Substitutions in a nanobody against a peptidyl-prolyl cis-trans isomerase

The target was a peptidyl-prolyl cis-trans isomerase from Gammaproteobacteria.

Target sequence: MNPENVKTVQENSQVEISFKLSLLDGTLVEKTEEDEVFAFQIGDGQFLNNLDELLIGLEVGTTGKFTLMPEQAFGLPDPVNFQTMPKSDFPEDMPLEEGYVIGFNTPTGEEVPATIYDVKENEVVIDFNHPLSGQVVVFEAKIESILS

Starting nanobody, numbered sequentially along the chain: EVQLVESGGGLVEAGGSLRLSCVASGLPISYYNLAWFRQVPGQEREFVSHISFFLGRTYYADSVKGRFTISRDNAKNAMYLQMNELKPDDTAVYYCAAAPITKTGYRDPDEYVFWGQGTQVTVSS

The two are predicted to dock like this:
């Protein structure tokens, strides 16, 4: 006899959401398509920095929109991780375009991800930080259902 | 050098299965939106399947939904396409492709900046 209790998202709730993750300038990173839902358990570790915990307390049909500073998202870039190199150090057929993430071979033989940060006339600035470090992120999610 | 290399194509009878592989070098695929496209000579490239950067969500063209499964293995720097219940209409050159994470029009081949050389799949009746 409690038909009017309103379910809200809780820690460990099984939920279905629609969502959009974008950068502050509107650049899309990922979204659910129309008529699609993403099903997961709150706190299961799929979202960076537990962004899914922002949904706790929301009711079905509610849309949350959260603007996250880099410290809350993919982190701040460390300036020591930027290096400037001559273009001649790169294969001629390598596409040196800003924003591309390439595999960079370290002196120890490991291949690490590195972003082409800036392309100059004779030099390239390489960024070894996470490709989305320093970005403000907008997370928008609608609670489509609370399954448990 | 950045390379995407497809393998696993071949000749197969209708109703059969193939598993395509795309192995990347010089490109950490975990930082890209990934897709398979296919092309019949004289036609434009057709979207087949996509796996997203952030959460690994998978999408399929209606013509292959339920029969094809895309997956990736970040440790091997590889992407796969399991193709079941193959039909003669699936005959094409299959390409793997990668797009920067800011390119999200995953069905549009113009969004993709790195492409493999293609592998031929031929399905006989």
């Amino acid at each position: 006899m409690n038909p009017e209790n309103v379910k809200t998202v809780q820690e460990n709730s099984q939920v279905e959401i629609s969502f959009k993750l974008s950068l502050l300038d509107g650049t899309l990173v990922e979204k659910t398509e129309e008529d699609e839902v993403f099903a997961f358990q709150i706190g299961d570790g799929q979202f960076l920095n537990n962004l899914d915990e922002l949904l706790i307390g929301l009711e079905v049909g509610t849309t949350g929109k959260f603007t996250l500073m880099p410290e809350q998202a993919f982190g701040l870039p460390d300036p020591v991780n930027f290096q400037t190199m001559p273009k001649s150090d790169f294969p001629e057929d390598m596409p040196l375009e800003e924003g591309y993430v390439i595999g960079f071979n370290t002196p120890t033989g490991e291949e690490v991800p590195a972003t082409i940060y800036d392309v100059k006339e004779n030099e390239v600035v390489i960024d070894f930080n996470h490709p989305l470090s320093g970005q403000v992120v907008v997370f928008e999610a609608k609670i489509e259902s609370i399954l448990s | 050098e950045v390379q995407l290399v497809e393998s696993g194509g071949g000749l197969v009878e209708a109703g059969g299965s193939l598993r395509l592989s795309c192995v990347a070098s010089g490109l950490p695929i975990s930082y890209y939106n990934l897709a398979w496209f296919r092309q019949v000579p004289g036609q434009e490239r057709e979207f087949v399947s996509h796996i997203s950067f952030f959460l690994g969500r998978t999408y399929y063209a209606d013509s292959v939904k339920g029969r094809f499964t895309i997956s990736r293995d970040n440790a091997k720097n590889a992407m796969y396409l399991q193709m079941n219940e193959l039909k003669p209409d699936d005959t094409a050159v299959y390409y793997c492709a990668a797009a920067p994470i800011t390119k999200t029009g995953y069905r549009d081949p113009d969004e993709y900046v790195f492409w493999g050389q293609g592998t031929q799949v031929t399905v006989s009746s």

All structures and outcomes here were predicted rather than measured, and real binding may differ.

Step 1 made p.Phe53Ile/p.Tyr59His in CDR2 of the starting design, the first template. Phe53 had rested on target Val29, and Tyr59 on target Glu33 and Glu36. The variant ranked lower and was dropped. It could not be placed reliably on the target, so no contacts explained the loss.

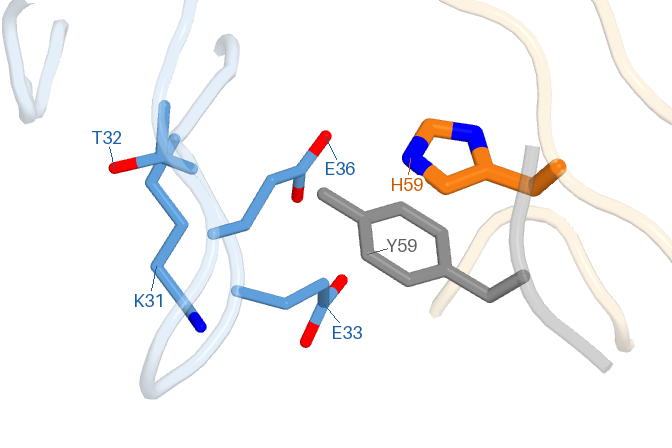
Binder p.Tyr59His, with the old side chain gray, the new one orange, and target Lys31, Thr32, Glu33 and Glu36 blue. Only one of the repeated predictions is pictured each time, with dashes for its possible hydrogen bonds; the text counts only contacts that most of the models share.

Step 2 tried p.Arg57Glu/p.Ile101Thr. In CDR2, Arg57 had lain against target Phe19 and Phe38 and formed a salt bridge with Glu36; in CDR3, Ile101 had touched target Leu132. The modelled interaction got weaker, and the template stayed. No dependable pose emerged, though a glutamate facing target Glu36 would plausibly turn attraction into repulsion.

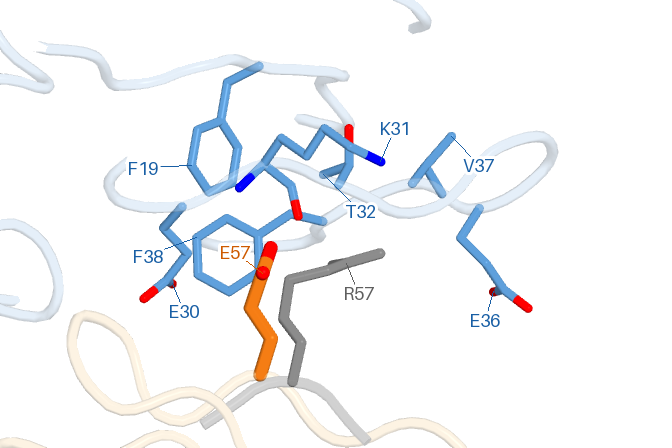
Binder p.Arg57Glu with target Phe19, Glu36 and Phe38.

Step 3 combined p.Leu55Ala/p.Arg57Lys/p.Ala99Leu. Leu55 in CDR2 had contacted target Phe19, Phe38 and Phe47, Arg57 had paired with target Glu36, and Ala99 in CDR3 had lacked a steady partner. This design ranked higher and became the template. Ala55 kept the aromatic contacts, Lys57 kept the salt bridge and added target Thr32, and Leu99 made no lasting contact. The binder shifted, bringing its Val2 to target Glu111 and Val112. Less bulk in CDR2 may have allowed a better fit, but no substitution was tested alone.

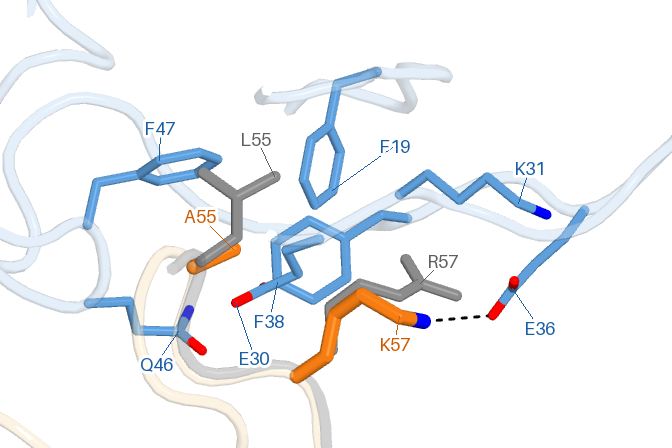
Binder p.Leu55Ala/p.Arg57Lys with target Phe19, Glu36, Phe38 and Phe47, the old binder overlaid on the new pose.

Step 4 introduced p.Tyr31Leu/p.Phe54Leu/p.Ala55Leu. Tyr31 in CDR1 had touched target His130 and Pro131, while Phe54 and Ala55 had shared a hydrophobic target patch including Phe19 and Phe47. The result ranked far worse and was discarded. Its placement was uncertain; restoring bulk at binder position 55 was one possible cause.

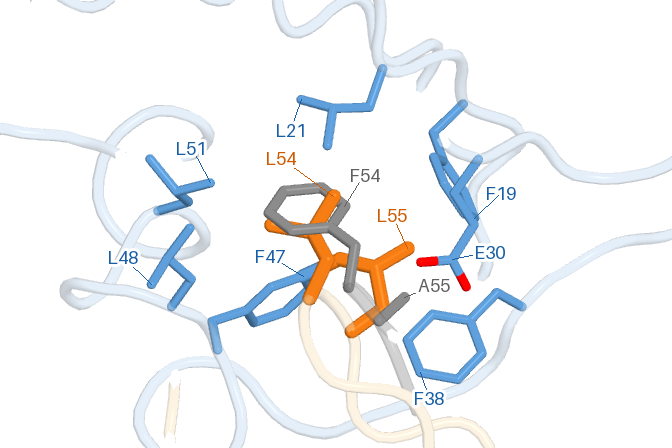
Binder p.Phe54Leu/p.Ala55Leu with target Phe19, Leu21, Phe38 and Phe47.

Step 5 was p.His50Arg/p.Tyr59His/p.Tyr106Arg. Neither His50 in CDR2 nor Tyr106 in CDR3 had held a steady contact, and Tyr59 had only grazed target Lys31. The modelled interaction got stronger, and all three were carried forward. Arg50 formed a salt bridge with target Glu30, Arg106 with both Glu30 and Glu33, and His59 leaned on target Glu33. The pose shifted, restoring a backbone hydrogen bond between binder Gly26 and target Gly103. Placing positive charge against this acidic stretch was the likely benefit.

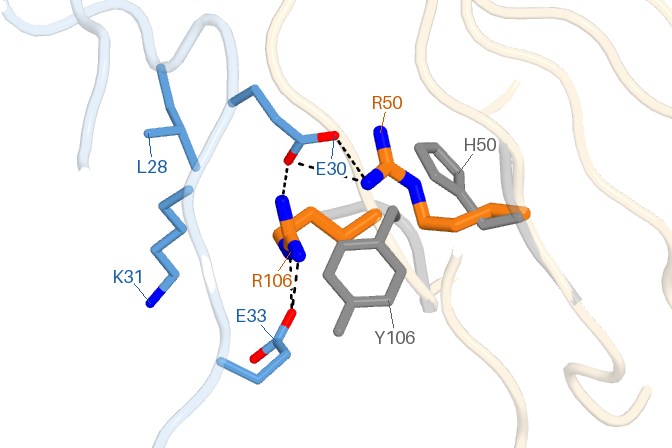
Binder p.His50Arg/p.Tyr106Arg with target Glu30, Lys31 and Glu33, the old binder overlaid on the new pose.

Step 6 tested p.Tyr31Trp/p.Ser52Glu. Tyr31 had nestled among target Val101, Pro113, His130 and Pro131, and Ser52 in CDR2 had hydrogen-bonded to target Glu30. The pair ranked far lower, leaving the template in place. In a shifted pose, Trp31 reached target Asn129 but lost Val101 and Pro113, while Glu52 sat close to target Glu30. Charge repulsion and a poorly fitting larger ring could both have contributed.

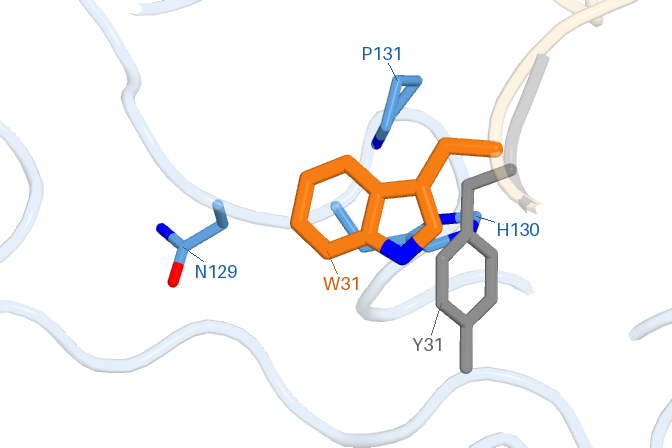
Binder p.Tyr31Trp with target Asn129, His130 and Pro131, the old binder overlaid on the new pose.

Step 7 made p.Tyr32Trp/p.Arg106Gln. Tyr32 in CDR1 had hydrogen-bonded to the backbone of target Val101, and Arg106 had bridged target Glu30 and Glu33. The variant ranked worse and was set aside. Trp32 kept the hydrogen bond and added target Tyr100, but Gln106 found no stable partner, and binder Arg50 also lost its salt bridge. The missing charge pairs seemed the likelier cause.

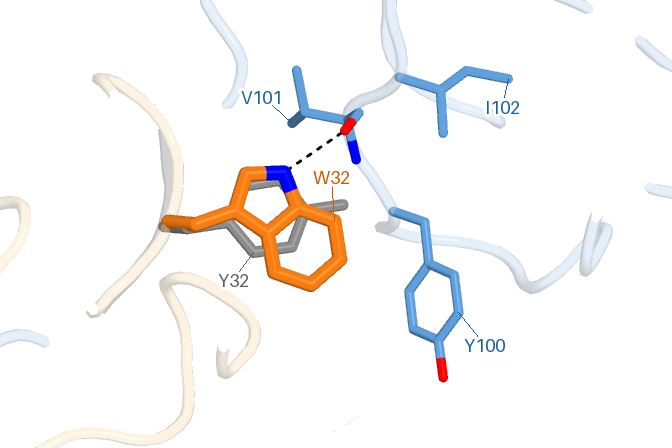
Binder p.Tyr32Trp with target Tyr100, Val101 and Ile102.

Step 8 brought in p.Phe53Met/p.Pro100Tyr/p.Ile101Met. Phe53 had touched target Val29 and Phe74. In CDR3, Pro100 had met target Gly99 and Tyr100, and Ile101 target Pro131 and Leu132. A weaker modelled interaction left the template unchanged. The binder docked differently: its Tyr100 lay on target Pro113, His130 and Pro131, Met53 retained only target Phe74, and Met101 had no steady contact. Replacing the rigid proline may have reshaped the loop.

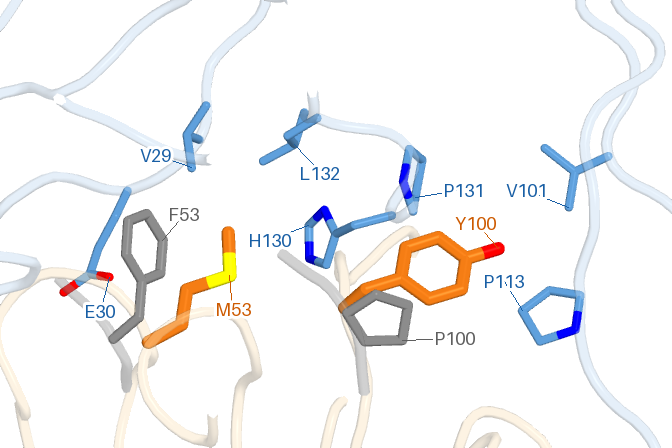
Binder p.Phe53Met/p.Pro100Tyr with target Val29, Pro113, His130 and Pro131, the old binder overlaid on the new pose.

Step 9 tried p.Pro28Gly/p.Ser52Thr/p.Phe54Leu. Pro28 in CDR1 had fitted against target Val101, Ile102 and Pro113, Ser52 had bonded to target Glu30, and Phe54 had occupied the hydrophobic patch. The design ranked much lower and was not kept. Without a credible pose the cause remained open, although glycine could have loosened CDR1 while removing its packing.

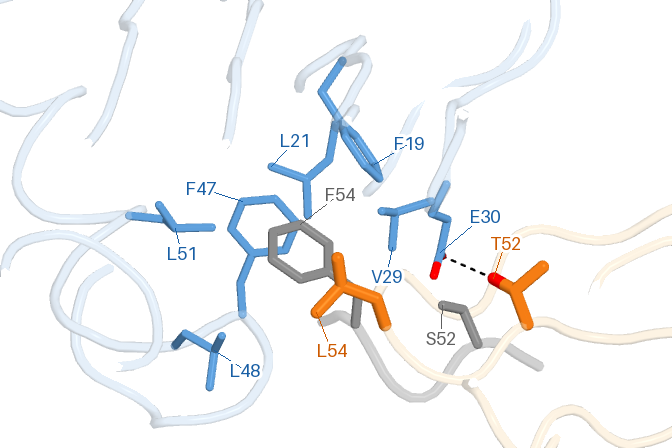
Binder p.Ser52Thr/p.Phe54Leu with target Phe19, Leu21, Glu30 and Phe47.

Step 10 combined p.Gly26Tyr/p.Phe54His/p.Arg106Gln. Gly26 in CDR1 had bonded backbone to backbone with target Gly103, Phe54 had contacted target Phe19, Leu21, Phe47 and Leu51, and Arg106 had paired with target Glu30 and Glu33. The modelled interaction became far weaker, so the template stood. No reliable complex was predicted. Reduced backbone freedom, a polar ring in a hydrophobic site and lost charge were all plausible costs.

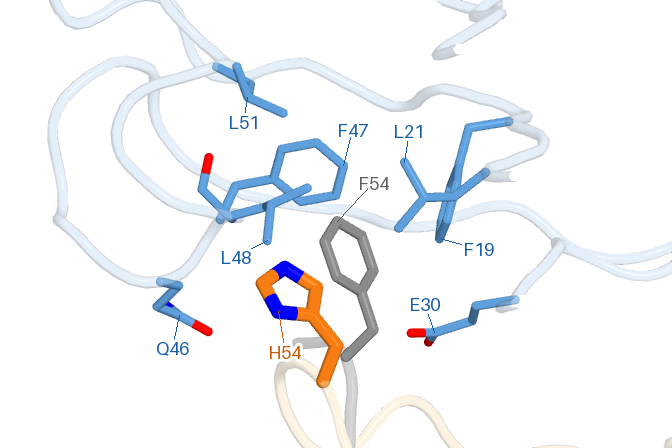
Binder p.Phe54His with target Phe19, Leu21, Phe47 and Leu51.

Step 11 was p.Tyr31Phe/p.Ala55Leu. Tyr31 had lain on target Val101, Pro113, His130 and Pro131, and Ala55 on target Phe38 and Gln46. This pair ranked far worse and was dropped. Phe31 kept the same partners, and Leu55 even added target Phe19 and Phe47, while binder Ser52 and Pro100 lost some packing. The contacts did not explain so large a fall; crowding by leucine or loss of the tyrosine hydroxyl may have mattered.

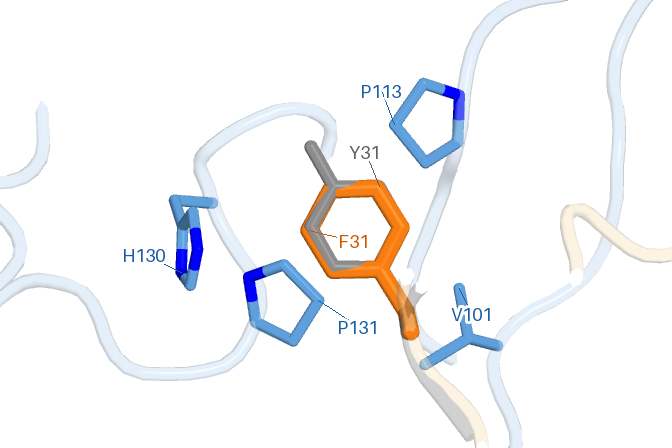
Binder p.Tyr31Phe with target Val101, Pro113, His130 and Pro131.

Step 12 introduced p.Pro28Ala/p.Ala55Leu/p.Lys57Arg. Pro28 had touched target Val101, Ile102 and Pro113, Ala55 target Phe38 and Gln46, and Lys57 had paired with target Glu36. The template was retained, as the variant ranked far lower. Ala28 held only target Pro113, although Leu55 widened its aromatic contacts and Arg57 added a salt bridge to target Glu30. Thinner CDR1 packing or bulk at position 55 probably outweighed those additions.

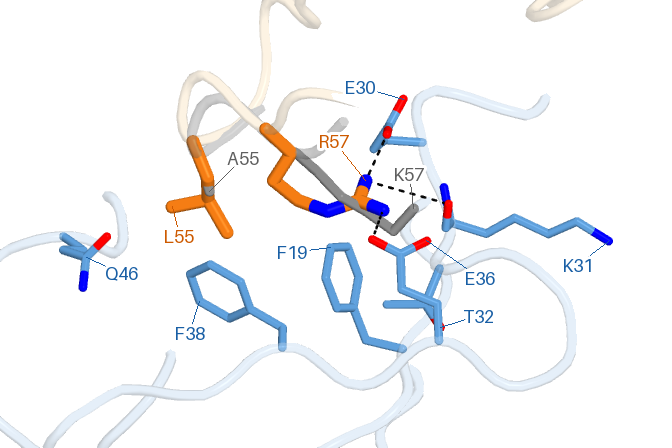
Binder p.Ala55Leu/p.Lys57Arg with target Phe19, Glu30, Glu36 and Phe38.

Step 13 tested p.Ser52Asn/p.His59Asn. Ser52 had hydrogen-bonded to target Glu30, and His59 had rested on target Glu33. The ranking was essentially unchanged, and the template stayed. Asn52 kept its bond and added one to the backbone of target Val29, while Asn59 bonded to target Glu36. Both sites appeared to tolerate a neutral polar alternative.

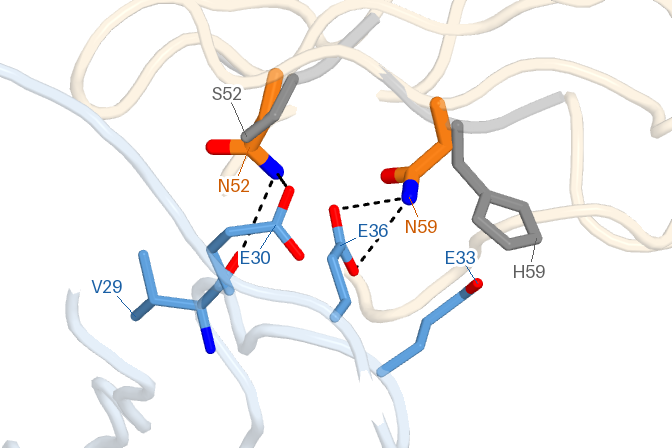
Binder p.Ser52Asn/p.His59Asn with target Val29, Glu30, Glu33 and Glu36.

Step 14 made p.Phe54Leu/p.Arg107Tyr. Phe54 had contacted target Phe19, Leu21, Glu30, Phe47 and Leu51, whereas Arg107 in CDR3 had no consistent partner. The design ranked better and became the template. Leu54 retained only target Glu30 and Phe47, and Tyr107 lay against target Glu33 and hydrogen-bonded to it. That contact may have supplied the gain, though the substitutions were not separated. Leucine was evidently acceptable at position 54 here, suggesting that its companions mattered in steps 4 and 9.

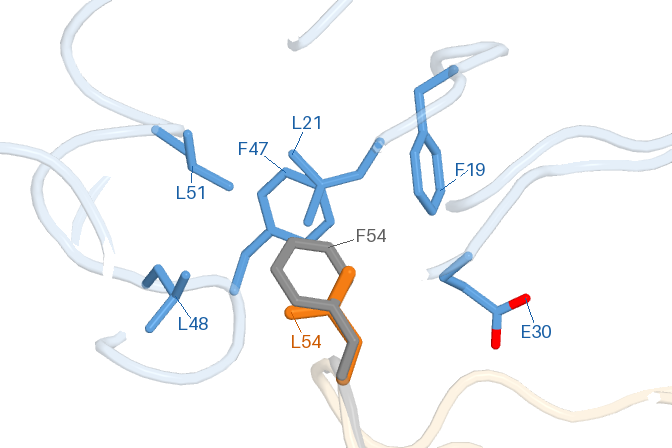
Binder p.Phe54Leu with target Phe19, Leu21, Glu30 and Phe47.

Step 15 tried p.Gly26Thr/p.Tyr32Phe/p.Ile101Tyr. Gly26 and Tyr32 had hydrogen-bonded to the target backbone at Gly103 and Val101, and Ile101 had touched target Pro131 and Leu132. The modelled interaction got much weaker, and none was kept. The pose was unresolved, but phenylalanine lacks the side-chain donor that tyrosine and tryptophan had offered at position 32, which may have contributed.

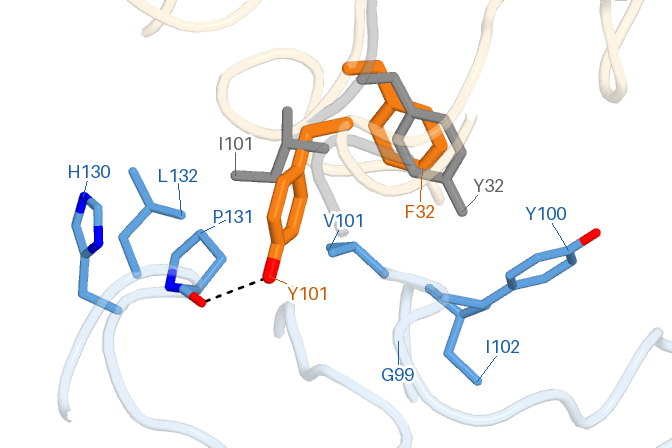
Binder p.Tyr32Phe/p.Ile101Tyr with target Val101, Pro131 and Leu132.

Step 16 combined p.Leu27Trp/p.Pro100Thr/p.Phe114Asp. Leu27 in CDR1 had just brushed target Val101 and Gly103. In CDR3, Pro100 and Phe114 had both pressed on target Tyr100, with Phe114 also reaching target Pro95. The variant ranked far worse and was discarded. It had no trustworthy placement; polar replacements probably suited the target's ring surfaces poorly.

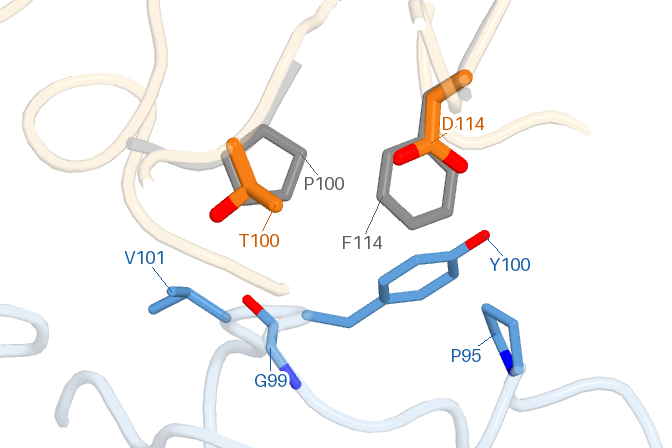
Binder p.Pro100Thr/p.Phe114Asp with target Pro95, Gly99 and Tyr100, the variant overlaid on the template's pose.

Step 17 was p.Pro28Asn/p.Lys103His/p.Val113Asn. Pro28 had sat on target Val101, Ile102 and Pro113. In CDR3, Lys103 and Val113 had touched target Tyr100, with Lys103 also bonding to the backbone of target Glu98. The result ranked much lower, and the template held. Asn28 only skimmed target Pro113, His103 traded its contacts for target Gly99, and Asn113 gained a hydrogen bond to target Tyr100. Lost proline packing and the missing lysine bond were likely costs.

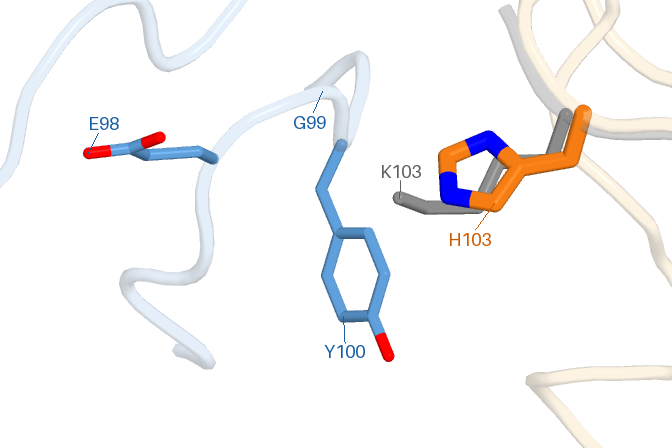
Binder p.Lys103His with target Glu98, Gly99 and Tyr100.

The best design came from step 14 and carried p.His50Arg/p.Phe54Leu/p.Leu55Ala/p.Arg57Lys/p.Tyr59His/p.Ala99Leu/p.Tyr106Arg/p.Arg107Tyr. It ranked far higher than the start, with a confidently predicted interface.

Final sequence: EVQLVESGGGLVEAGGSLRLSCVASGLPISYYNLAWFRQVPGQEREFVSRISFLAGKTHYADSVKGRFTISRDNAKNAMYLQMNELKPDDTAVYYCAALPITKTGRYDPDEYVFWGQGTQVTVSS

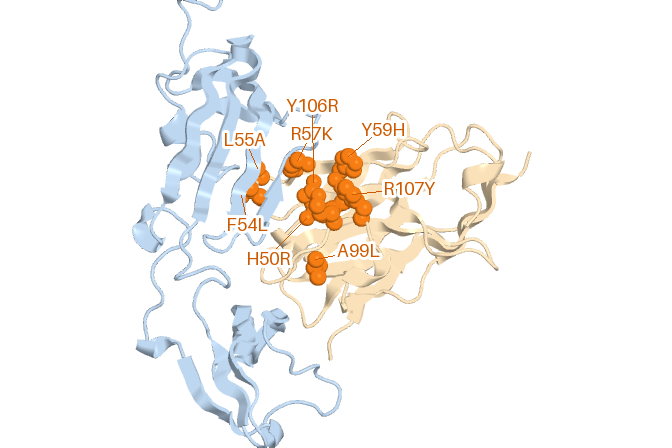
The whole final complex, with the target pale blue, the binder pale orange and side chains that differ from the start as orange spheres.

Because substitutions always came in groups, preferences at single positions remained inferences. Against target Glu30, Glu33 and Glu36, the predictions favored positive side chains at binder positions 50, 57 and 106, supported by neutral hydrogen bonders at 52 and 107. At the target patch around Phe38 and Phe47, they favored a hydrophobic residue at binder position 54 beside a small alanine at 55.

Along the target's Tyr100 to Gly103 strand and nearby Pro113 and Pro131, the predictions favored keeping binder Gly26, Pro28 and Tyr31, an aromatic hydrogen-bond donor at 32, Lys103, and nonpolar Pro100, Ile101, Val113 and Phe114. They argued against acidic residues at binder positions 52 and 57, leucine at 55, removing the charge at 106, and replacing either contacting proline.